Mutating a nanobody against a DUF1858 domain-containing protein

The target is a DUF1858 domain-containing protein from Lactobacillales: MIQIKATTSVYDLVQAYPEIREIMVGIGFTKIAEPGMLNSVGRFVDLTKGARLMGIPFSTIQEAFAQAGYEVITDDK

The starting binder is a nanobody (VHH): QVQLVESGGGLVQAGGSLRLSCAASERGAIIFAMGWFRQAPGKEREFVAAIDLESGWTDYADSVKGRFTISRDNNKNTISLQMNSLKPEDTAVYYCAAFGVEREGGRRVLNLHWGQGTQVTVSS

A model of the two together, with the target as the first chain:
Amino acid sequence: MIQIKATTSVYDLVQAYPEIREIMVGIGFTKIAEPGMLNSVGRFVDLTKGARLMGIPFSTIQEAFAQAGYEVITDDK
Amino acid sequence: QVQLVESGGGLVQAGGSLRLSCAASERGAIIFAMGWFRQAPGKEREFVAAIDLESGWTDYADSVKGRFTISRDNNKNTISLQMNSLKPEDTAVYYCAAFGVEREGGRRVLNLHWGQGTQVTVSS
């Protein structure tokens, strides 16, 4: 599996791995995945902050990314 | 409706300084971060700097690191951008941006609100 950090901005994630945009849409991050939003808001939002702001359990995000071949890793604890 | 009021743009000689300010009013959104973007003629709008209003964490475009400083003012939802050592390449319209969480059809959505922009012109 490809490792990605939960603290990397969603903009940087999609720049590195373009398919992450569609994974984000599937989880419910639809507006932020739009090109104008991704290039702006997406620079300041990572998966951890996005989960909190959107009210989505972080485990839901981890499972969706794992199903697509990405391991979401955290540096806390 | 979120309303953004920018100020501080103008004409300055290369090597000079300017300070931009932006105040956001919250109406129907919770603003969690604010920042600055800029757009030069014929170019795409590019990120300059942003600050998380809760934590104070900041981020900068590589092209402005060490020269520009974003900060929160004492006023609620007010930010400033101190621009030092200005170069002709910094010439652009500078847009304040506010990042908000809003409800849309019973769901939370992340939205971006823009100011009208303020012109910064750096002459050689």
């Amino acid at each position: 599996m490809i490792q990605i950090k939960a603290t990397t901005s969603v903009y940087d994630l999609v720049q590195a791995y373009p398919e992450i945009r569609e994974i984000m849409v599937g989880i419910g991050f639809t507006k932020i995945a739009e090109p104008g939003m991704l290039n702006s808001v997406g620079r300041f939002v990572d998966l951890t902050k996005g989960a909190r702001l959107m009210g989505i359990p972080f485990s839901t995000i981890q499972e969706a990314f794992a199903q697509a071949g990405y391991e979401v890793i955290t540096d806390d604890k | 409706q979120v309303q953004l009021v920018e100020s501080g743009g103008g004409l300055v000689q290369a090597g000079g300084s300017l300070r931009l300010s932006c105040a956001a009013s919250e109406r129907g959104a919770i603003i969690f971060a604010m920042g600055w973007f800029r757009q030069a003629p014929g170019k795409e709008r590019e990120f300059v700097a942003a600050i998380d209003l809760e934590s104070g964490w900041t981020d900068y475009a590589d092209s402005v690191k060490g020269r520009f400083t974003i900060s929160r003012d004492n006023n609620k939802n007010t930010i400033s951008l101190q621009m030092n050592s200005l170069k002709p390449e910094d010439t652009a319209v500078y847009y304040c941006a506010a990042f908000g969480v809003e409800r849309e059809g019973g769901r939370r959505v992340l939205n971006l609100h823009w100011g009208q922009g303020t012109q910064v012109t750096v002459s050689s």

The site is mostly helical. The target offers a nonpolar surface made of Phe29, Ile32, Met37, Val41, Phe44, Val45, Leu53 and Met54, along with Ser40 and the positively charged Lys31, Arg43, Lys49 and Arg52. The nanobody meets it with its three binding loops, CDR1, CDR2 and CDR3, and with the framework residue Phe37. Residues are numbered sequentially along each chain, not by an antibody scheme.

All structures and binding effects here are computed, not measured in a laboratory. Each step makes a mutation in the baseline, the best design up to that point.

Step 1 is G28T in CDR1, and predicted affinity stays about the same. Neither glycine nor threonine keeps a steady contact with the target, so the added side chain seems to have nothing to gain or disturb. The baseline keeps Gly28.

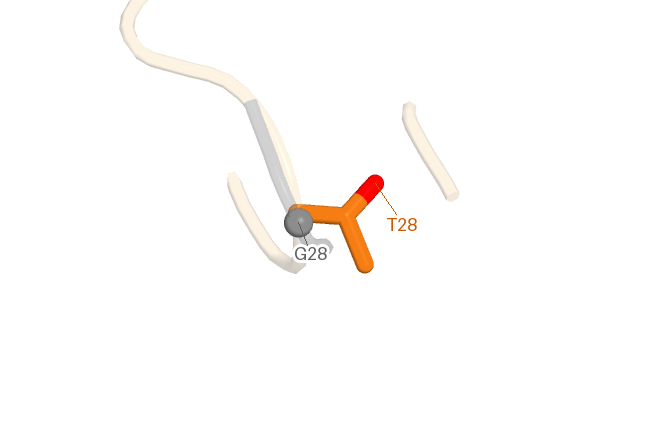
G28T, with the old side chain in gray and the new one in orange; target residues are blue in these close-ups, but none is near enough to be drawn here. Dashes in these pictures mark polar contacts in a single prediction; the text counts only contacts that most of the models share.

Step 2, V109M in CDR3, also leaves predicted binding essentially unchanged. The binder's Val109 only grazes the target's Lys31 and Met54, and the longer methionine grazes just Met54. Extra nonpolar length finds little to rest on, and valine stays.

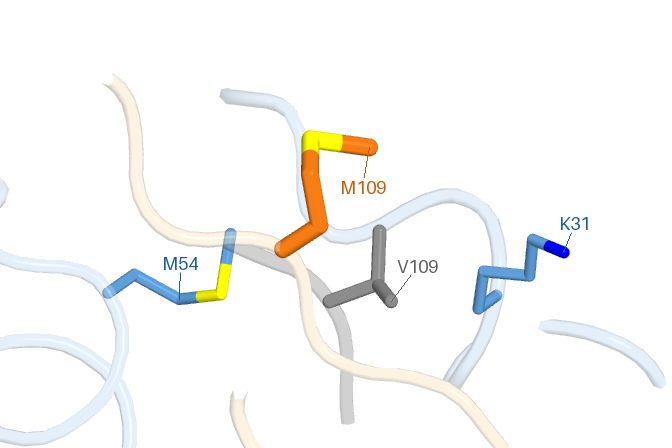
V109M beside the target's Lys31 and Met54.

Step 3 makes R108I in CDR3, with no clear change in predicted affinity. The binder's Arg108 hydrogen-bonds to the backbone of the target's Leu53 and lies against its Met54. Isoleucine keeps the packing and gives up the hydrogen bond, which suggests that the bond adds little. Arginine is retained.

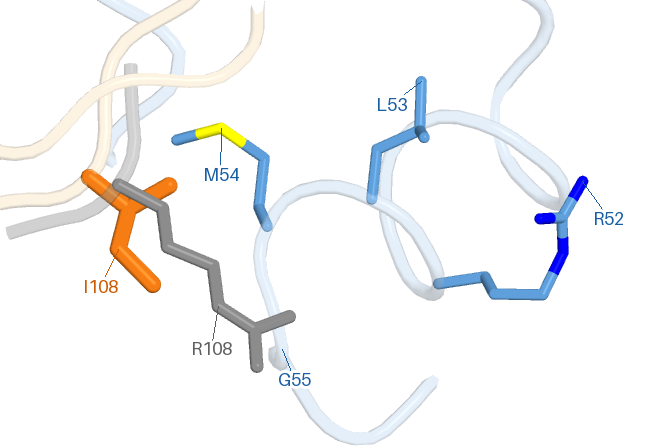
R108I with the target's Arg52, Leu53, Met54 and Gly55.

Step 4 is E102D in CDR3, and this design is predicted to bind more tightly. Neither acid holds a steady contact with the target. Elsewhere, the binder's Val109 now packs against the target's Lys31, and its Leu110 against the target's Phe29. Shortening the side chain by one carbon may help the loop settle, though the contacts do not show how. E102D enters the baseline.

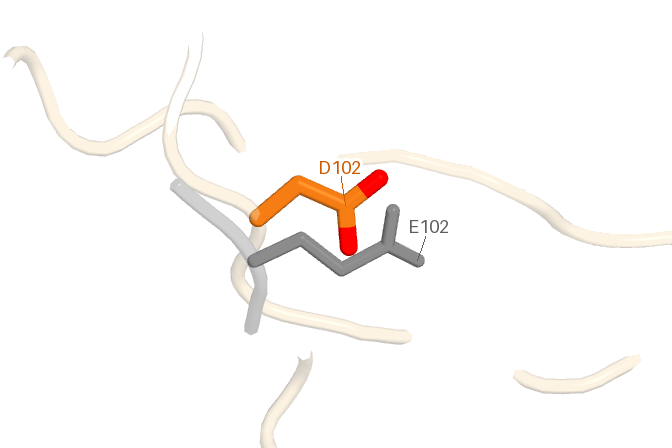
E102D, with no target residue close enough to be drawn.

In step 5, D52Y in CDR2, predicted affinity falls sharply. The binder's Asp52 forms a salt bridge, a pairing of opposite charges, with the target's Lys49. Tyrosine is neutral and much larger, and with it the model cannot place the binder reliably, so there are no new contacts to interpret. The mutation is dropped.

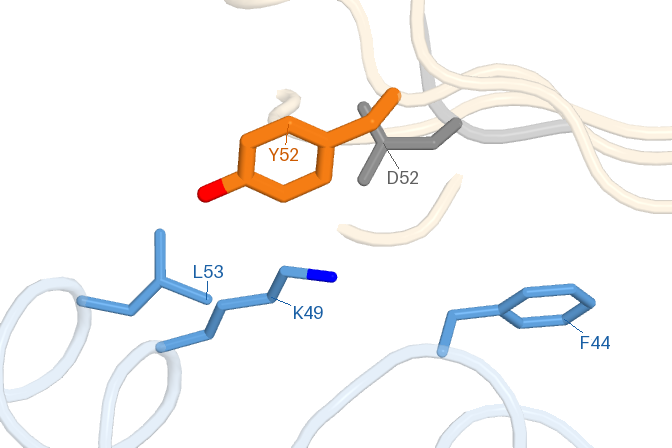
D52Y near the target's Phe44, Lys49 and Leu53.

Step 6 puts D52M at the same position, and it too is predicted to bind far more weakly. Again no dependable binding arrangement emerges. Methionine is slimmer and more flexible than tyrosine, but neither can pair with the target's Lys49, making the lost charge a likely common cause. Asp52 stays.

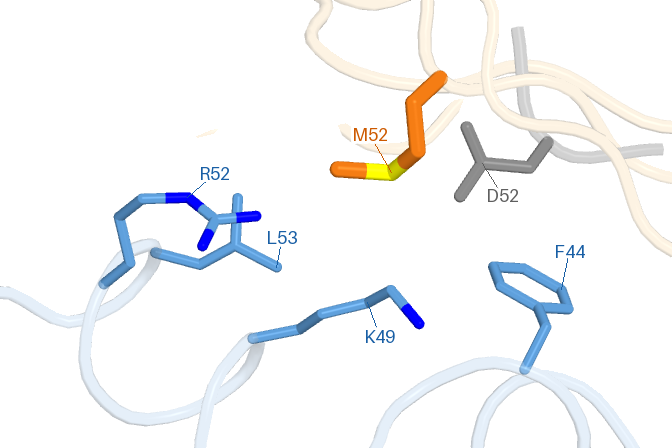
D52M among the target's Phe44, Lys49, Arg52 and Leu53.

Step 7, F32L in CDR1, leaves predicted affinity about level. The binder's Phe32 rests on the target's Val45, Lys49 and Leu53; leucine keeps the last two, and the whole binder shifts. Its Phe37 moves from the target's Ser40 to Phe44, and its Asp59 loses both a salt bridge to Arg43 and packing on Phe44. The target's Asp46 gains a hydrogen bond from the binder's Trp57 but also comes close to the like-charged Asp52. Gains and losses may cancel, and the baseline keeps Phe32.

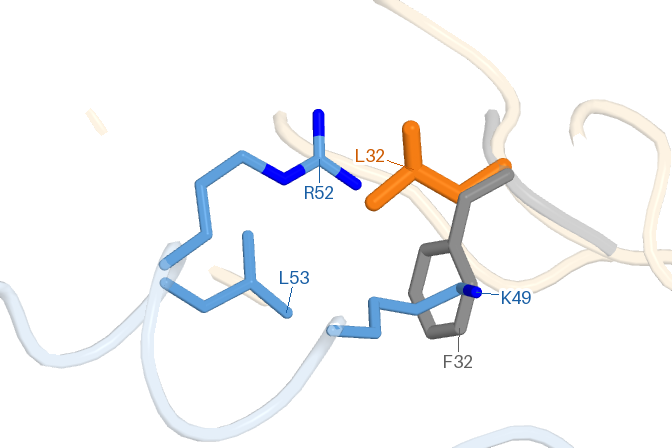
F32L with the target's Lys49, Arg52 and Leu53, the old binder laid onto the new pose.

Step 8 is L112I in CDR3, and predicted affinity rises. In the baseline, the binder's Leu112 only brushes the target's Met37, Ser40 and Val41, whereas isoleucine packs properly against Met37. The two side chains are the same size, so the gain probably comes from shape, with isoleucine branching closer to the backbone. L112I joins E102D in the baseline.

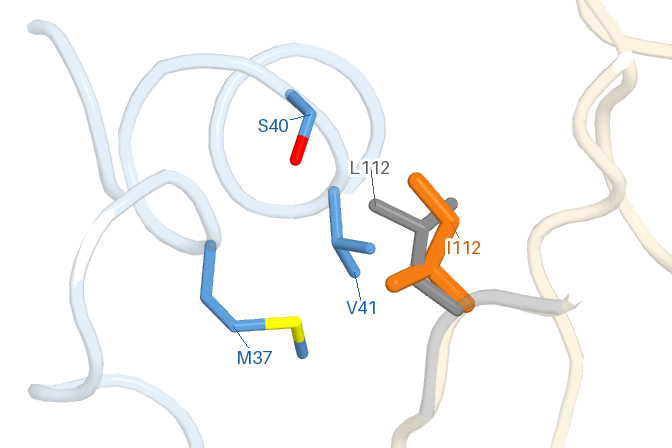
L112I facing the target's Met37, Ser40 and Val41.

With step 9, V109P in CDR3, the design is predicted to bind more weakly. Valine by now packs against the target's Lys31, while proline only skims its Met54. The binder's Arg108 also loses its hydrogen bond to the backbone of the target's Leu53, although step 3 suggests that bond is dispensable. Since methionine was tolerated here, proline's rigid backbone may be distorting the loop. Val109 remains.

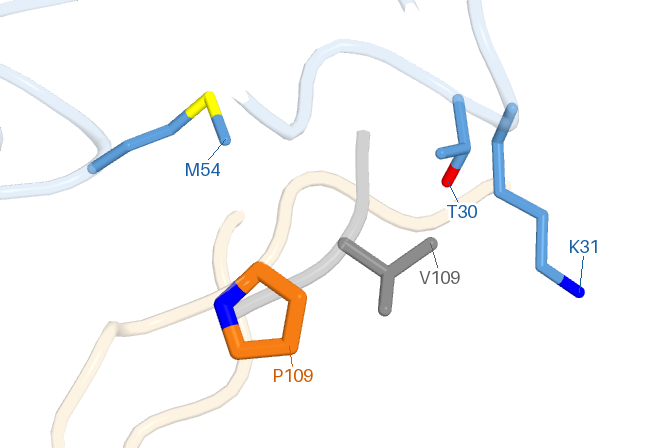
V109P beside the target's Thr30, Lys31 and Met54.

Step 10 makes W57R in CDR2, and predicted binding is much as before. The binder's Trp57 lies against the target's Phe44. Arginine does so too, and adds a hydrogen bond to the backbone of the target's Arg43. Its long side chain can apparently stand in for the ring, but without a net gain, so Trp57 is kept.

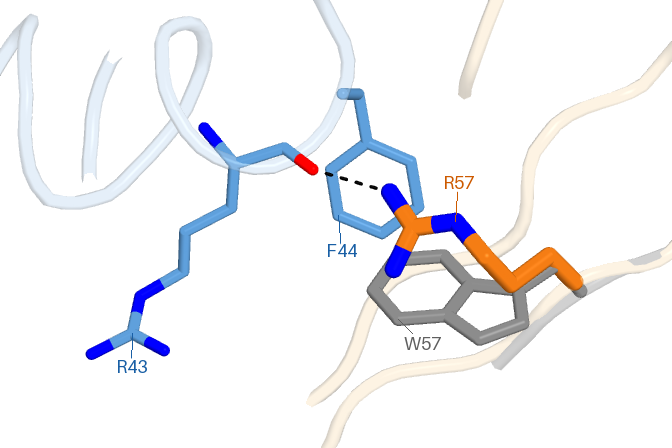
W57R with the target's Arg43 and Phe44.

In step 11, I112V in CDR3, predicted affinity falls. One carbon shorter than isoleucine, valine packs on the target's Val41 instead of Met37. The binder's Ala33 also comes off the target's Phe44, and its Asp59 loses the salt bridge to Arg43. Branching near the backbone is thus not enough, and reaching Met37 seems to matter as well. The baseline keeps Ile112.

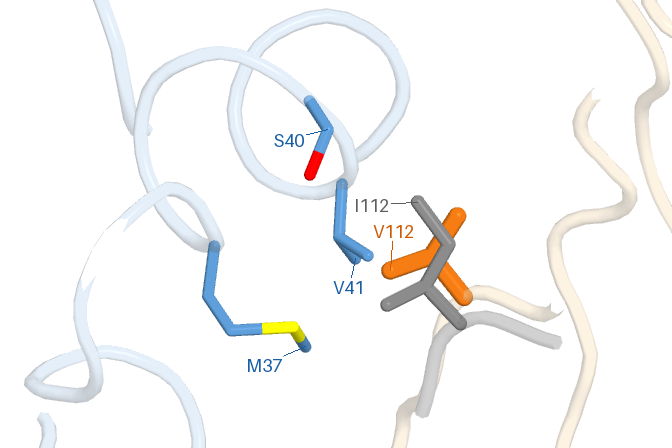
I112V facing the target's Met37, Ser40 and Val41.

Step 12, R107S in CDR3, makes no real difference to predicted affinity. The binder's Arg107 hydrogen-bonds to the target's Thr30, and serine has no lasting contact. A bond at the edge of a site competes with water, which may be why losing it costs so little. Arg107 stays.

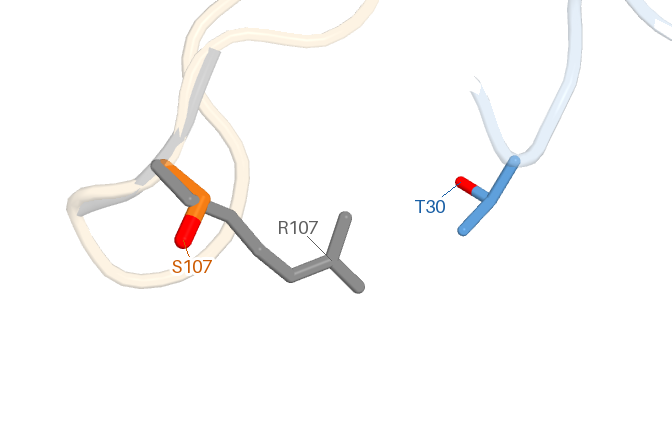
R107S near the target's Thr30.

Step 13 is R108A in CDR3, and predicted affinity again holds steady. Like isoleucine earlier, alanine loses the hydrogen bond to the backbone of the target's Leu53 but still touches its Met54. Neither the charge nor the length of the binder's Arg108 appears necessary. The baseline is unchanged.

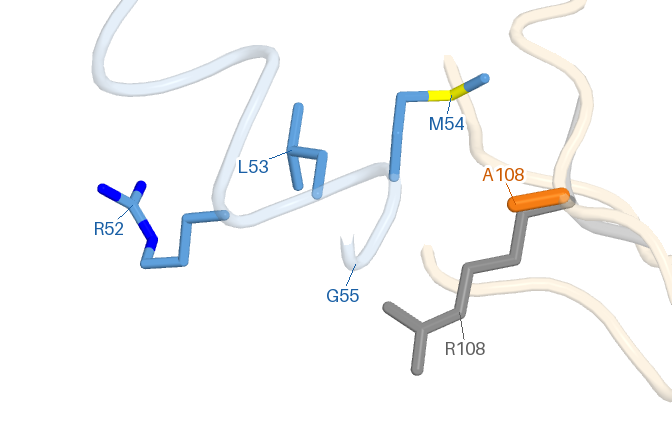
R108A with the target's Arg52, Leu53, Met54 and Gly55.

Step 14 makes I112F in CDR3, which is predicted to bind much more weakly. Phenylalanine touches the target's Val41 as well as the Met37 that isoleucine contacts, yet the binder's Leu110 loses its packing on the target's Phe29. The ring may be too bulky, pushing the neighboring stretch of loop out of place. Of the four residues seen here, isoleucine seems to fit best, and it stays.

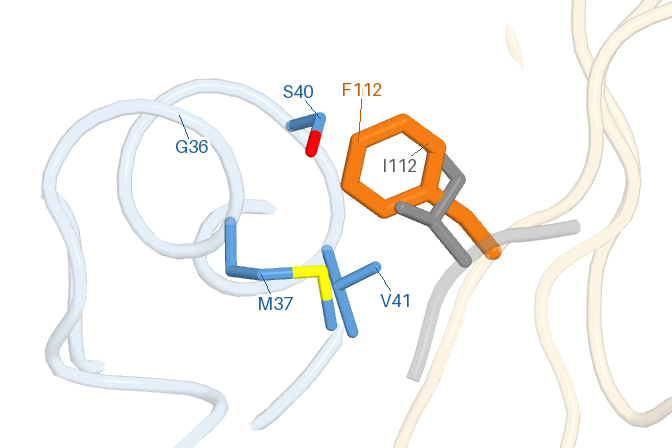
I112F against the target's Gly36, Met37, Ser40 and Val41.

In step 15, E54M in CDR2, predicted affinity falls. The binder's Glu54 forms a salt bridge with the target's Arg52, while methionine makes only a glancing contact with the target's Lys49. This positively charged patch appears to suit an acid better than a neutral chain of similar length. Glu54 is retained.

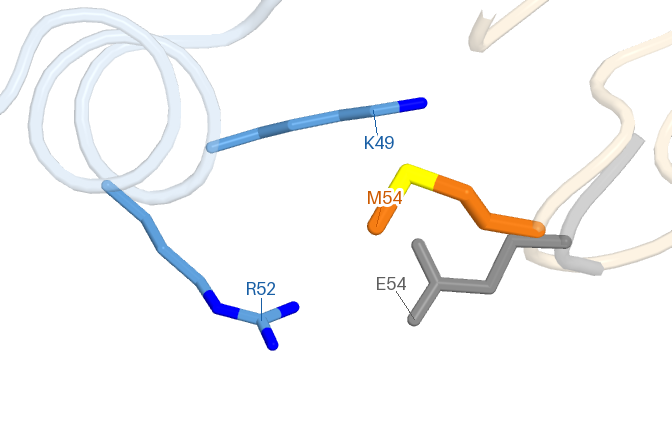
E54M near the target's Lys49 and Arg52.

Step 16, N111W in CDR3, is predicted to bind far more weakly. In the baseline, the binder's Asn111 lightly touches the target's Lys31, Met37 and Val41, and tryptophan, for all its size, only brushes the last two. The binder's Arg108 gains a hydrogen bond to the backbone of the target's Arg52, but its Leu110 comes away from the target's Phe29. As in step 14, added bulk may be displacing the loop. Asn111 stays.

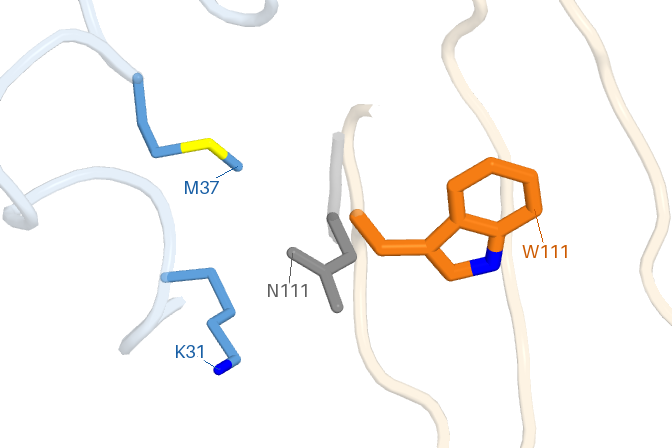
N111W beside the target's Lys31 and Met37.

With step 17, F99L in CDR3, predicted affinity falls steeply. The binder's Phe99 spans the target's Ser40, Val41 and Phe44, and leucine reaches only Phe44. Other contacts rearrange: the binder's Phe37 and Ala97 meet the target's Phe44, and its Ile112 meets Ser40. Meanwhile the binder's Phe32 leaves the target's Val45, its Trp57 leaves Phe44, and its Asp59 parts from Arg43. The broad ring probably seats the surrounding interface, and it is kept.

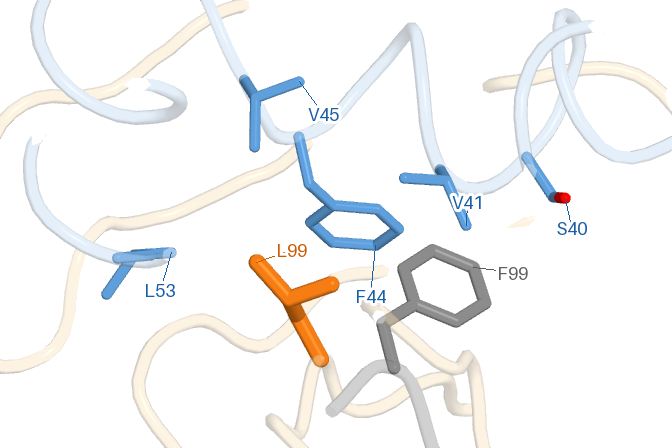
F99L among the target's Ser40, Val41, Phe44, Val45 and Leu53.

Step 18 is D52L in CDR2, and the design is predicted to bind much more weakly. Aspartate packs on the target's Phe44 and pairs with its Lys49, whereas leucine merely grazes Phe44. The binder also loses Ala33's contact with the target's Phe44, Glu54's salt bridge to Arg52 and Leu110's contact with Phe29. Leucine is branched like aspartate and only somewhat larger, so together with tyrosine and methionine it points to a need for the charge. Asp52 remains.

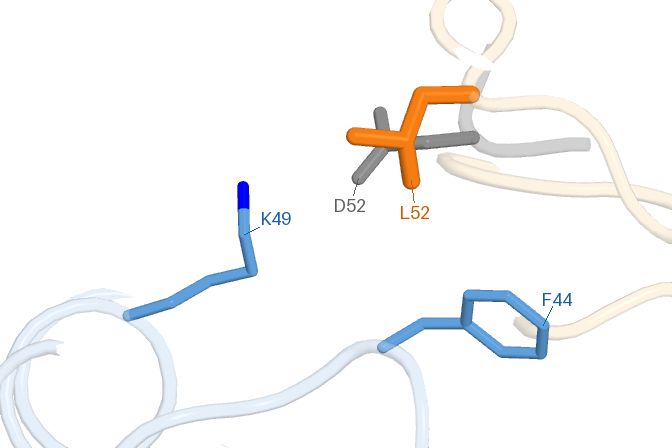
D52L near the target's Phe44 and Lys49.

In step 19, L110F in CDR3, predicted affinity rises. The binder's Leu110 sits among the target's Phe29, Val41, Val45, Leu53 and Met54. Phenylalanine keeps Phe29, Val45 and Met54 and trades the others for the target's Ile32, while the binder's Phe32 gains contact with the target's Val41. This nonpolar hollow seems to have room for a ring, which probably fills it more snugly. L110F is carried forward.

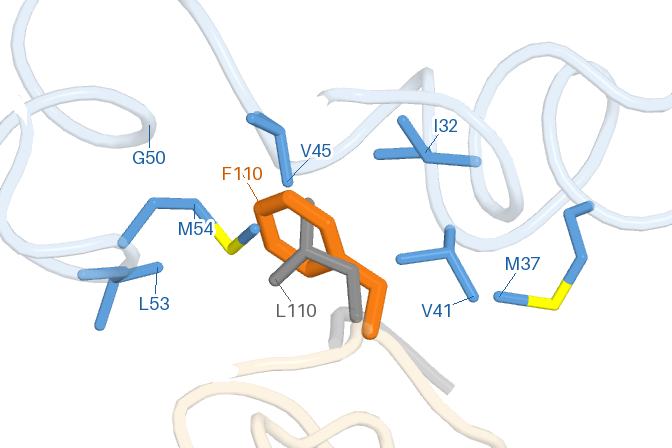
L110F surrounded by the target's Ile32, Met37, Val41, Val45, Gly50, Leu53 and Met54.

The best design overall is E102D+L110F+L112I, which is predicted to bind far more tightly than the starting nanobody and has a confidently modelled interface. Its sequence is: QVQLVESGGGLVQAGGSLRLSCAASERGAIIFAMGWFRQAPGKEREFVAAIDLESGWTDYADSVKGRFTISRDNNKNTISLQMNSLKPEDTAVYYCAAFGVDREGGRRVFNIHWGQGTQVTVSS

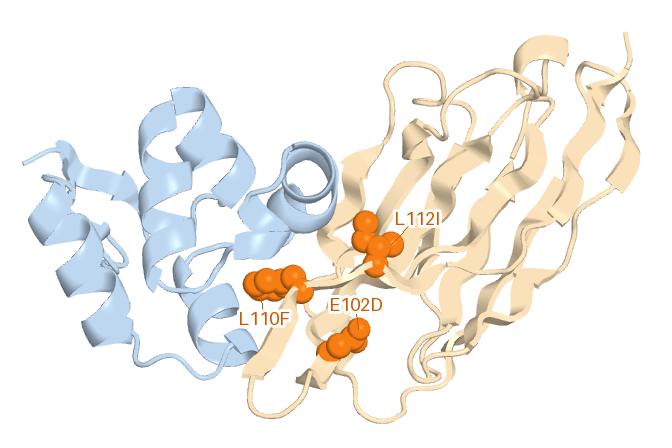
The final complex, with the target in pale blue, the binder in pale orange and the side chains that differ from the start as orange spheres.

Against this target, the predictions favor a closely fitted nonpolar core with acids beside it. In CDR3, they favor phenylalanine at 99 across the target's Ser40, Val41 and Phe44, phenylalanine at 110 in the hollow by Phe29, Ile32, Val45 and Met54, and isoleucine at 112 against Met37. In CDR2, they favor Asp52 paired with the target's Lys49 and, less strongly, Glu54 paired with its Arg52. Aspartate is also preferred to glutamate at binder position 102, apparently for an indirect reason.

Binder positions 28, 32, 57, 107 and 108 tolerate the substitutions tried, though those at 32 and 57 preserve much of the original packing. The changes to avoid, by these predictions, are neutral replacements for the acids at 52 and 54, leucine in place of the ring at 99, proline at 109, tryptophan at 111, and a side chain at 112 either smaller or much bulkier than isoleucine.